Designing an antibody Fv against an HNH domain-containing protein

The target is an HNH domain-containing protein from a marine sediment metagenome: MKIKIDPLDKLVAKYIKLRDKWCQRCSGTSGLQTAHFHSRRKRSVRYDEDNLCLLCFGCHSYLDGNPLEKVEFFKQRLGDRFDFLVARANRPAKPDKSAIALYLKERIKEME

The starting Fv, numbered sequentially along each chain: VH: DVQLQESGPGLVKPSQSLSLTCTVTGYSITDILYANWIRQFPGNKLEWMGYIYYNGNTVYNPSLKSRISITRDTSKNQFFLQLNSVTTEDTATYYCAILSGGEFYWGQGTLVTVSA VL: DIVLTQSPTIMSVSPGEKVTLTCSASSSVDSSGFYWYQQKPGSSPKVWIYSASNLASGVPARFSGSGSGTSYSLTISSMEAEDAASYFCLQRTVSSWTFGGGTKLELK

A model of the two together, with the target as the first chain:
């Protein structure tokens, strides 16, 4: 099944780029991508700011190819919030896209 | 211009605690992705001691984890090392170092001697 | 933990000669987390090469880095007097950073 990138995916990616500034693993500034811990198929966390961070292409590809290190990276990054993210991902819930969009637009405006 | 400066006592007695401060100028500590302490022993061996991450979480070298604490004070633009229960084997030059925005900055280092 | 081994401990090289420094890892290392540092006596270490192959700012073009997995190299195409220094490799993961023992590069 193919997951299409929607306008809310683009909005959260813009927020994450502003929040994180550079690669959260190596601090590099080139080739930056929005990386997901849980895939977009996990709808309850698809737009969740704890589920995403900014990574360069090299770090993103490396962590996707090394699942245990990816878990360790997100555990270190999120601390206590890691287990809460996993719990949210395991509870089927439809995201309130309108509320999320308003939240993200306001957060972006504060950072711009 | 970014500068890091280590400060603290150069002489510490065995079984006491070693405390160092890294003062950062020209760069906001709240923008630092990794703020590290690294030491260099006599004979030039380098050992990473640990870092404090952007969000305040710490990661320590497992060999030191029972004795080490890294903290920061964002209002003073400083981060700190505490190493407890030192022995003469902890004699080294101690560096603070930051990695952020694709750039690496090191302090000049401060020699700490552990001696009775 | 990963052990980084640099041999020889001291290498003497004549001006103009090609230099290759090696760093061997006990298990596979992510090249994006692999670094080379230069250190001169009385100074702090400086990042020389990052992500295995990228020169840090201000590093002369005669330097290059290569490698992957368990084997990494730093090359100087033509040795100059200012290149005499100690060179350390570093690998990093989320949970630990490990330095090699260093190679002191001397001008013959």
């Amino acid at each position: 099944m193919k997951i299409k990138i929607d306008p809310l995916d683009k909005l959260v990616a813009k927020y994450i780029k502003l929040r994180d500034k550079w690669c959260q693993r190596c601090s590099g500034t080139s080739g930056l991508q929005t990386a997901h811990f849980h895939s977009r198929r996990k709808r309850s966390v698809r737009y969740d700011e704890d589920n995403l961070c900014l990574l360069c292409f090299g770090c993103h590809s490396y962590l996707d190819g090394n699942p245990l290190e990816k878990v360790e990276f997100f555990k270190q990054r999120l601390g206590d919030r890691f287990d809460f993210l996993v719990a949210r991902a395991n509870r089927p819930a439809k995201p309130d896209k309108s509320a999320i969009a308003l939240y993200l637009k306001e957060r972006i405006k504060e950072m711009e | 211009d970014v500068q890091l400066q280590e400060s603290g006592p150069g002489l510490v007695k065995p079984s006491q605690s070693l405390s160092l401060t890294c003062t950062v100028t020209g760069y906001s500590i709240t923008d630092i992705l990794y703020a590290n302490w690294i030491r260099q022993f006599p004979g030039n061996k380098l050992e990473w001691m640990g870092y404090i991450y952007y969000n305040g979480n710490t990661v320590y070298n497992p060999s030191l984890k029972s004795r080490i604490s890294i903290t920061r004070d964002t209002s003073k633009n400083q981060f700190f090392l505490q190493l407890n229960s030192v022995t003469t084997e902890d004699t080294a030059t101690y560096y603070c170092a930051i990695l952020s925005g694709g750039e690496f900055y090191w302090g000049q280092g401060t020699l700490v001697t552990v001696s009775a | 933990d990963i052990v980084l081994t640099q041999s020889p401990t001291i290498m003497s090289v004549s001006p103009g000669e090609k230099v290759t420094l090696t760093c061997s890892a006990s298990s596979s290392v992510d090249s994006s987390g692999f670094y080379w540092y230069q250190q001169k006596p009385g100074s702090s270490p400086k990042v020389w090469i990052y992500s295995a192959s990228n020169l840090a700012s201000g590093v002369p073009a005669r330097f290059s880095g290569s490698g992957s997995g368990t084997s990494y190299s730093l090359t100087i195409s033509s040795m100059e007097a200012e290149d005499a220094a100690s060179y350390f490799c570093l690998q990093r993961t989320v949970s630990s950073w490990t330095f090699g023992g260093g190679t002191k590069l001397e001008l013959k």

None of these binders has been made or tested, so every structure and binding effect is a prediction.

Trial 1. With VH Tyr27 changed to Gly, the binder's hold is predicted to loosen. This CDR-H1 tyrosine only grazes target Trp22, and the variant cannot be placed reliably. So faint a contact explains little, but glycine may leave the binder's loop too flexible.

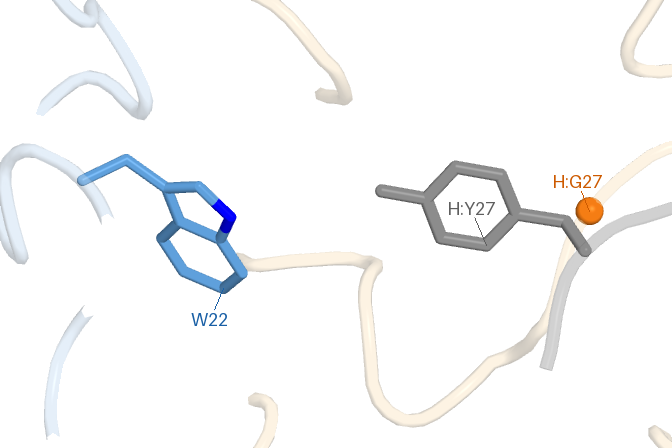
VH Tyr27 to Gly near target Trp22, with the old side chain gray, the new one orange and target residues blue. In every panel, a dashed line is a polar contact in that particular model; the text goes by what most predictions agree on, which may be fewer bonds.

Trial 2. The edit is VH Tyr53 to Leu, and computed affinity falls. From CDR-H2, tyrosine hydrogen-bonds to target Arg77 and the Gln24 backbone while resting against Gln76 and Arg77. The leucine variant has no dependable pose, probably because it lacks the ring and hydroxyl that bridge a target loop and helix.

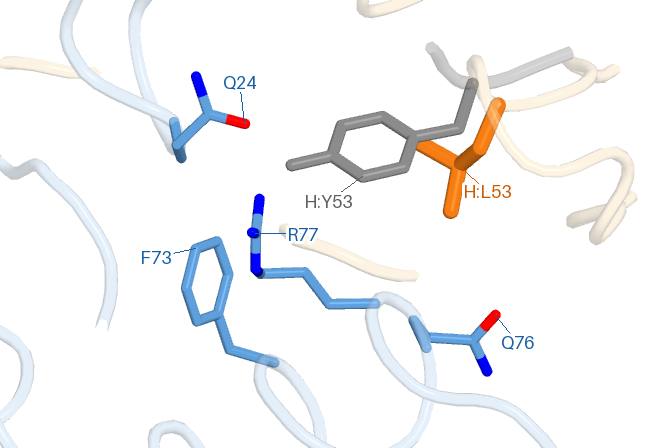
VH Tyr53 to Leu, with target Gln24, Phe73, Gln76 and Arg77.

Trial 3. VL Ser32 to Asp: predicted binding deteriorates sharply against the baseline. The CDR-L1 serine hydrogen-bonds to target Arg25, so an acid might seem a natural replacement, yet the variant's position is uncertain. Perhaps a second negative charge so near VL Asp30 is hard to accommodate.

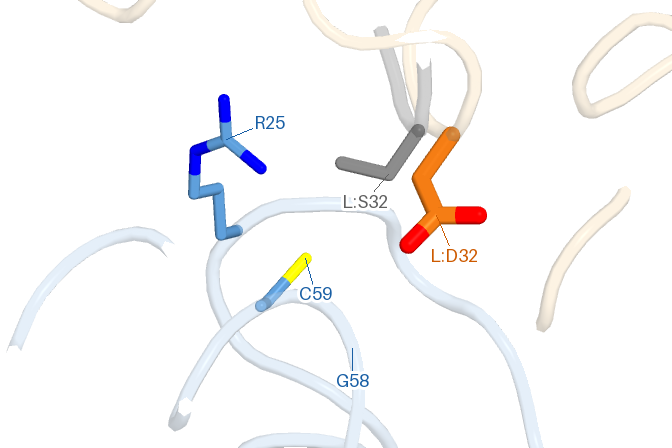
VL Ser32 to Asp, with target Arg25, Gly58 and Cys59.

Trial 4. VL Asp30 to Ala appears to leave modelled binding about the same. Alanine keeps this CDR-L1 position against target Tyr62 but gives up the salt bridge to Arg25, and VL Arg92 stops touching target Cys26. The bridge may earn little, since pairing charges means stripping away their water. The baseline keeps Asp30.

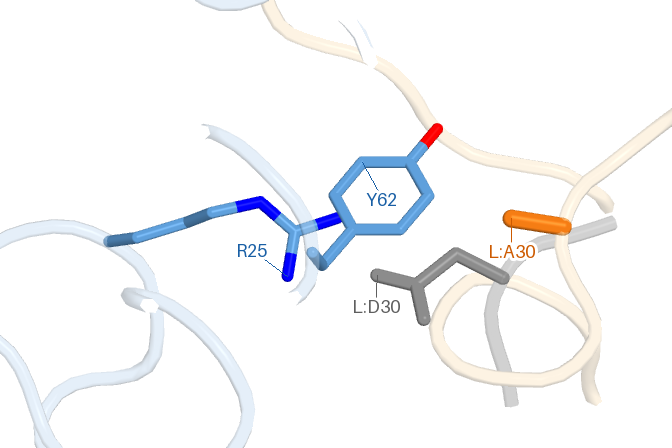
VL Asp30 to Ala, with target Arg25 and Tyr62.

Trial 5. Next comes VH Asn57 to Trp, giving a looser predicted binder than the baseline. The CDR-H2 asparagine hydrogen-bonds to the backbone of target Gln76, whereas the tryptophan variant finds no convincing placement. A compact amide probably suits this approach to the helix better than a bulky indole.

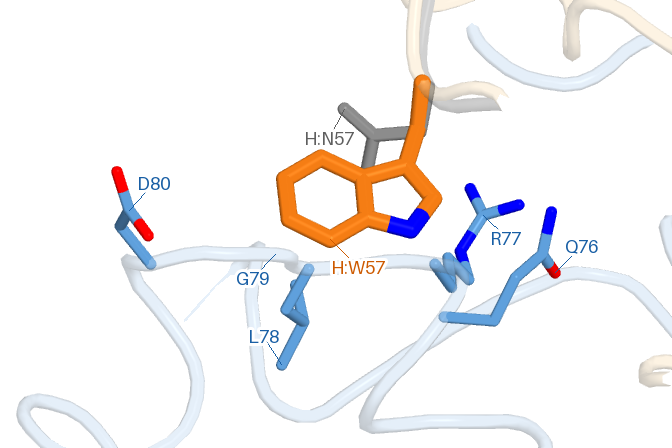
VH Asn57 to Trp, with target Gln76 through Asp80.

Trial 6. Binding is evaluated for VH Leu99 to Phe, which hurts it in the prediction. Leucine lies against target Ser27 from CDR-H3. With phenylalanine the pose is in doubt, so we can only infer that a rigid ring fits this space poorly.

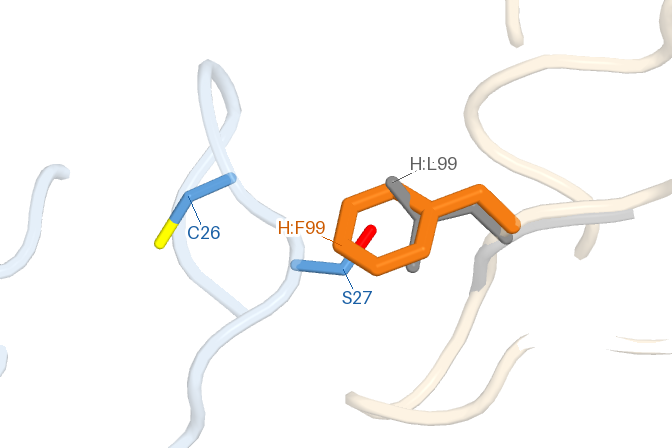
VH Leu99 to Phe, with target Cys26 and Ser27.

Trial 7. With VH Asp31 changed to Ser, the binder's hold is expected to stay about level. In CDR-H1, a salt bridge to target Lys21 becomes a hydrogen bond to the same lysine. A neutral polar partner seems to serve as well as a charged one, and the baseline retains Asp31.

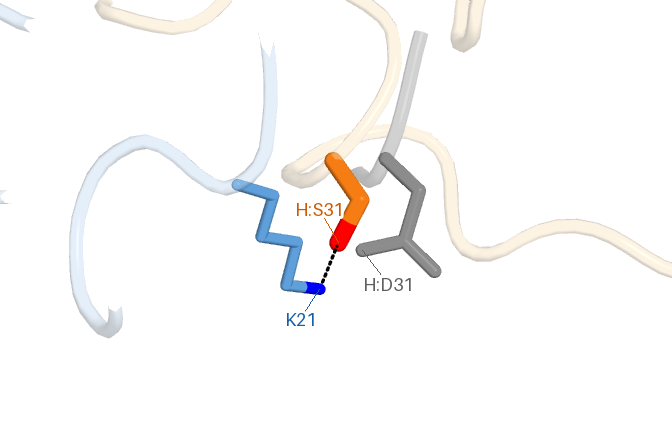
VH Asp31 to Ser, with target Lys21.

Trial 8. The binder is modified by VH Asn55 to Ser, and predicted affinity rises. Serine preserves the CDR-H2 hydrogen bond to the backbone of target Arg77. Elsewhere, VL Thr93 comes to rest on target Glu69 and the VL Val94 backbone hydrogen-bonds to it, while VH Leu99 eases off target Ser27 and VL Arg92 off Cys26. The shorter side chain may let the Fv settle better along the helix. Ser55 enters the baseline.

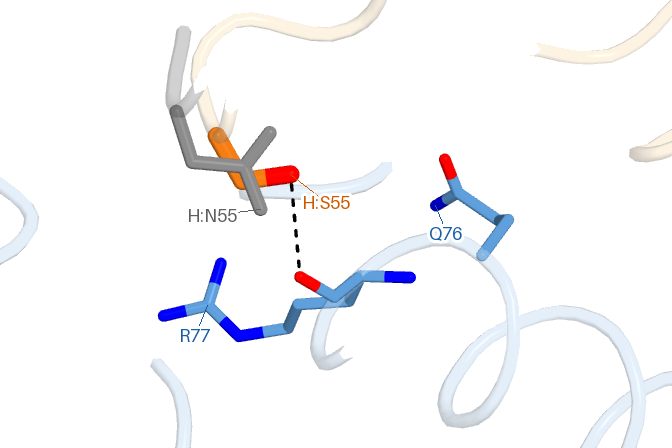
VH Asn55 to Ser, with target Gln76 and Arg77.

Trial 9. VH Leu33 to Ile: computed binding drops far below the baseline. This CDR-H1 position keeps its contacts with target Gln24 and Ser27 and adds Trp22. VH Ser55 gains a hydrogen bond to the target's Gln76 backbone, and VH Leu99 returns to Ser27. However, VH Asn57 loses its bond to the target's Arg77 backbone, and VH Val59 leaves Gln76. Branching nearer the backbone may disturb the fit, though these mixed changes hardly explain so large a loss.

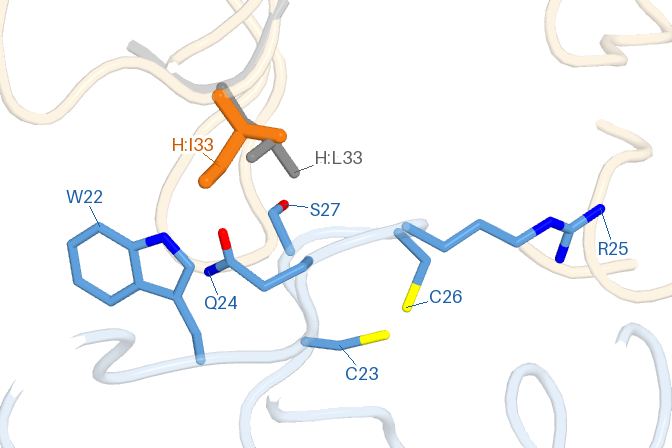
VH Leu33 to Ile, with target Trp22 through Ser27.

Trial 10. VH Gly101 to Tyr appears to impair predicted binding severely. The CDR-H3 glycine just brushes target Ser27, and the tyrosine variant yields no trustworthy pose. The ring may crowd the neighbouring VH Gly102, whose backbone hydrogen-bonds to that serine, or the loop may need glycine's flexibility.

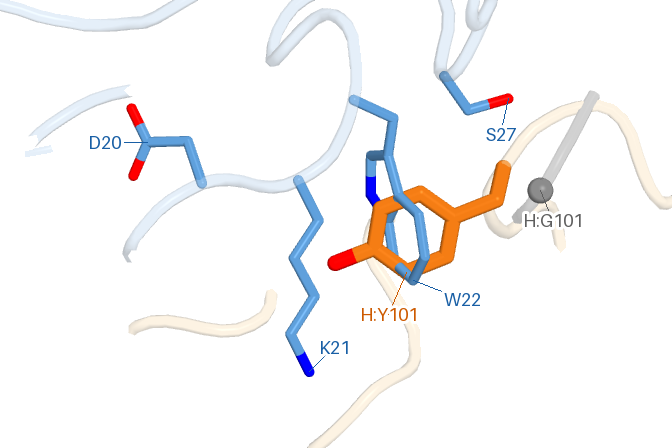
VH Gly101 to Tyr, laid onto the earlier design's pose, with target Asp20, Lys21, Trp22 and Ser27.

Trial 11. Under evaluation is VH Phe104 to Tyr, and the result is a far looser binder in the model. Neither CDR-H3 residue touches the target consistently, yet the pose moves. VH Tyr34 loses its packing against target Arg25, VH Val59 against Gln76, and VL Thr93 against Glu69. The added hydroxyl probably acts indirectly, by upsetting packing within the Fv.

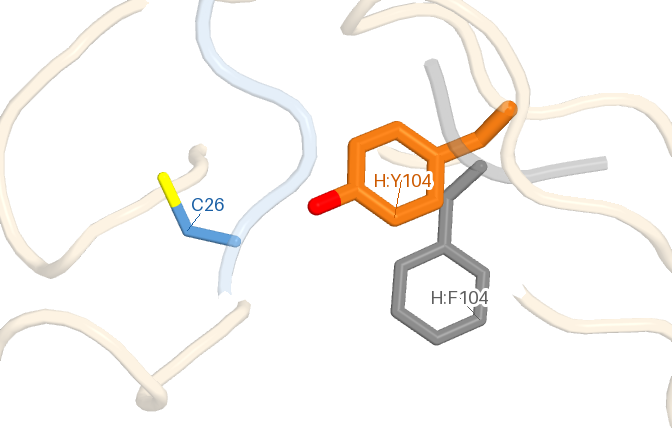
VH Phe104 to Tyr, with target Cys26.

Trial 12. Binding is computed for VH Leu99 to Ile, which helps it greatly. In this baseline leucine only skims target Cys26 and Ser27, and isoleucine does likewise. The new contact is elsewhere, a hydrogen bond from VH Tyr51 to target Gln76. Local contacts do not explain the gain, which may come from a subtle reseating of the Fv. Ile99 is carried forward.

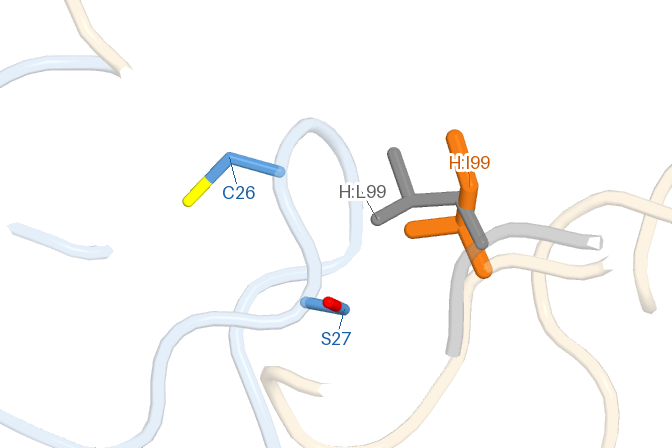
VH Leu99 to Ile, with target Cys26 and Ser27.

Trial 13. With VL Gly33 changed to Val, the binder's hold is predicted to tighten. Glycine scarcely reaches target Arg25, whereas valine nestles against Arg25 and Cys26, plausibly filling a gap beside CDR-L1. VL Ser32 loses its hydrogen bond to Arg25, which suggests that losing this bond was not the main trouble in trial 3. Val33 joins the baseline.

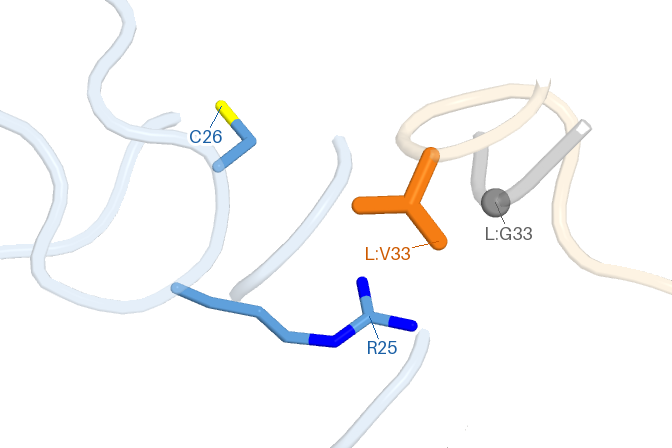
VL Gly33 to Val, with target Arg25 and Cys26.

Trial 14. The edit is VH Tyr53 to Lys, and expected affinity falls steeply. Lysine still leans on target Gln76 but loses tyrosine's contacts with Gln24 and Arg77. The hydrogen bonds from VH Tyr51 to target Gln76 and from VH Ser55 to the Arg77 backbone also go, as does VL Thr93's contact with target Glu69. As with leucine, the missing ring and hydroxyl are the likely cause, perhaps compounded by a positive charge near Arg77.

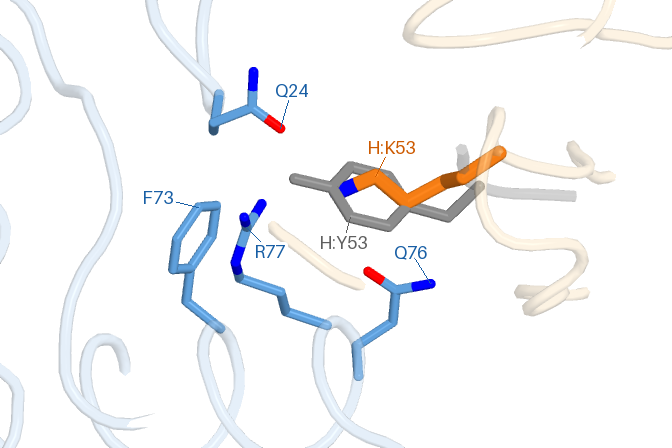
VH Tyr53 to Lys, with target Gln24, Phe73, Gln76 and Arg77.

Trial 15. VH Ile99 to Gln: predicted binding holds roughly steady. Where isoleucine makes only glancing contact, glutamine lies against target Ser27 and hydrogen-bonds to it and to the Cys26 backbone. The cost of dehydrating the amide may offset these bonds. Since both residues do well, while leucine and phenylalanine do less well, shape may matter more here than polarity. The baseline keeps Ile99.

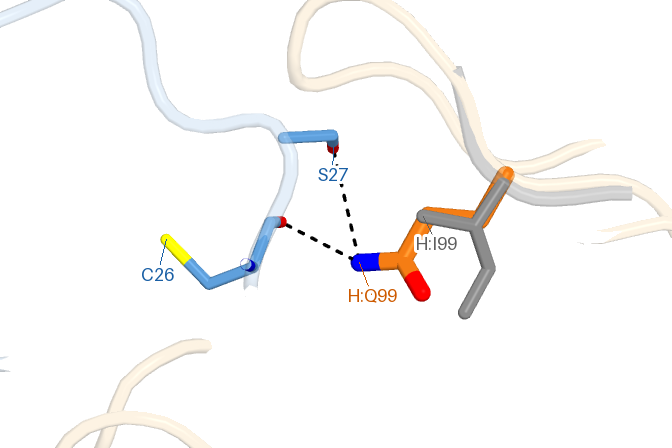
VH Ile99 to Gln, with target Cys26 and Ser27.

Trial 16. VL Thr93 to Asp appears to weaken modelled binding greatly. The CDR-L3 threonine sits against target Glu69, so aspartate brings like charges together. VL Val94 loses its backbone hydrogen bond to Glu69, and a new bond from VL Arg92 to the target's Cys26 backbone does not compensate. Repulsion is the likeliest explanation.

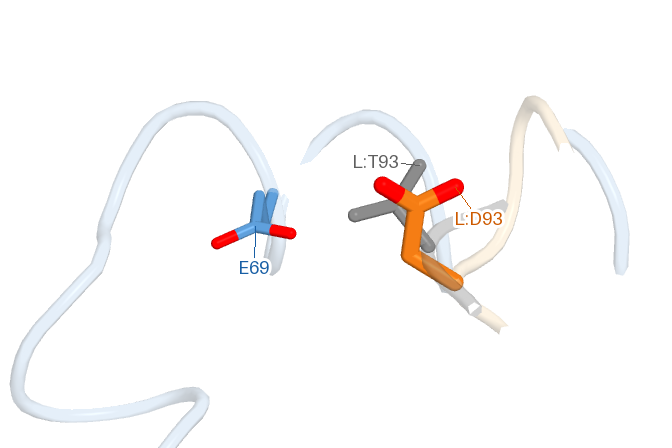
VL Thr93 to Asp, with target Glu69.

The best design combines VH Asn55 to Ser, VH Leu99 to Ile and VL Gly33 to Val. It is predicted to bind far better than the starting Fv, with a confidently modelled interface.

Its sequence is: VH: DVQLQESGPGLVKPSQSLSLTCTVTGYSITDILYANWIRQFPGNKLEWMGYIYYSGNTVYNPSLKSRISITRDTSKNQFFLQLNSVTTEDTATYYCAIISGGEFYWGQGTLVTVSA VL: DIVLTQSPTIMSVSPGEKVTLTCSASSSVDSSVFYWYQQKPGSSPKVWIYSASNLASGVPARFSGSGSGTSYSLTISSMEAEDAASYFCLQRTVSSWTFGGGTKLELK

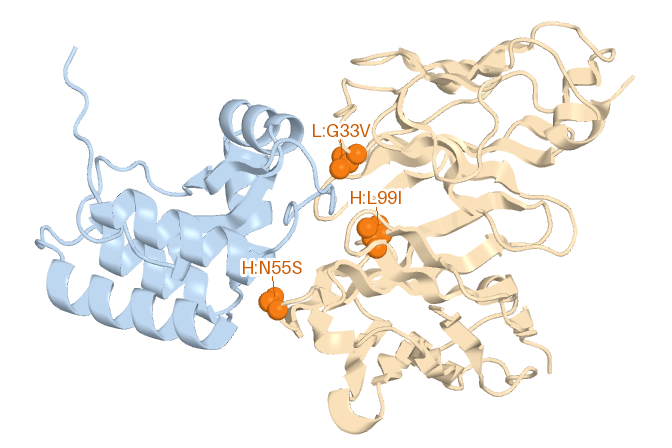
The whole final complex, with the target pale blue, the binder pale orange and side chains that differ from the start as orange spheres.

The predictions favor a binder that grips both the target's Gln24 to Ser27 loop and its helix from Glu69 to Arg77. VH Tyr53 links the two and is best left as tyrosine. Against the loop, they favor leucine at VH 33, isoleucine or glutamine at VH 99, glycine at VH 101 and a small hydrophobic valine at VL 33. VH Tyr34, VH Gly102 and VL Arg92 add hydrogen bonds to the loop's backbone, though their importance is untested.

Along the helix, the favored residues are compact and polar at VH 55 and 57, and uncharged at VL 93, with VH Tyr51, VH Val59 and VL Val94 completing the contact. The starting salt bridges from VL Asp30 and VH Asp31 each look dispensable. The predictions argue against aspartate at VL 32 or 93, bulky rings at VH 57, 99 or 101, glycine at VH 27, and even the conservative swaps to isoleucine at VH 33 and tyrosine at VH 104.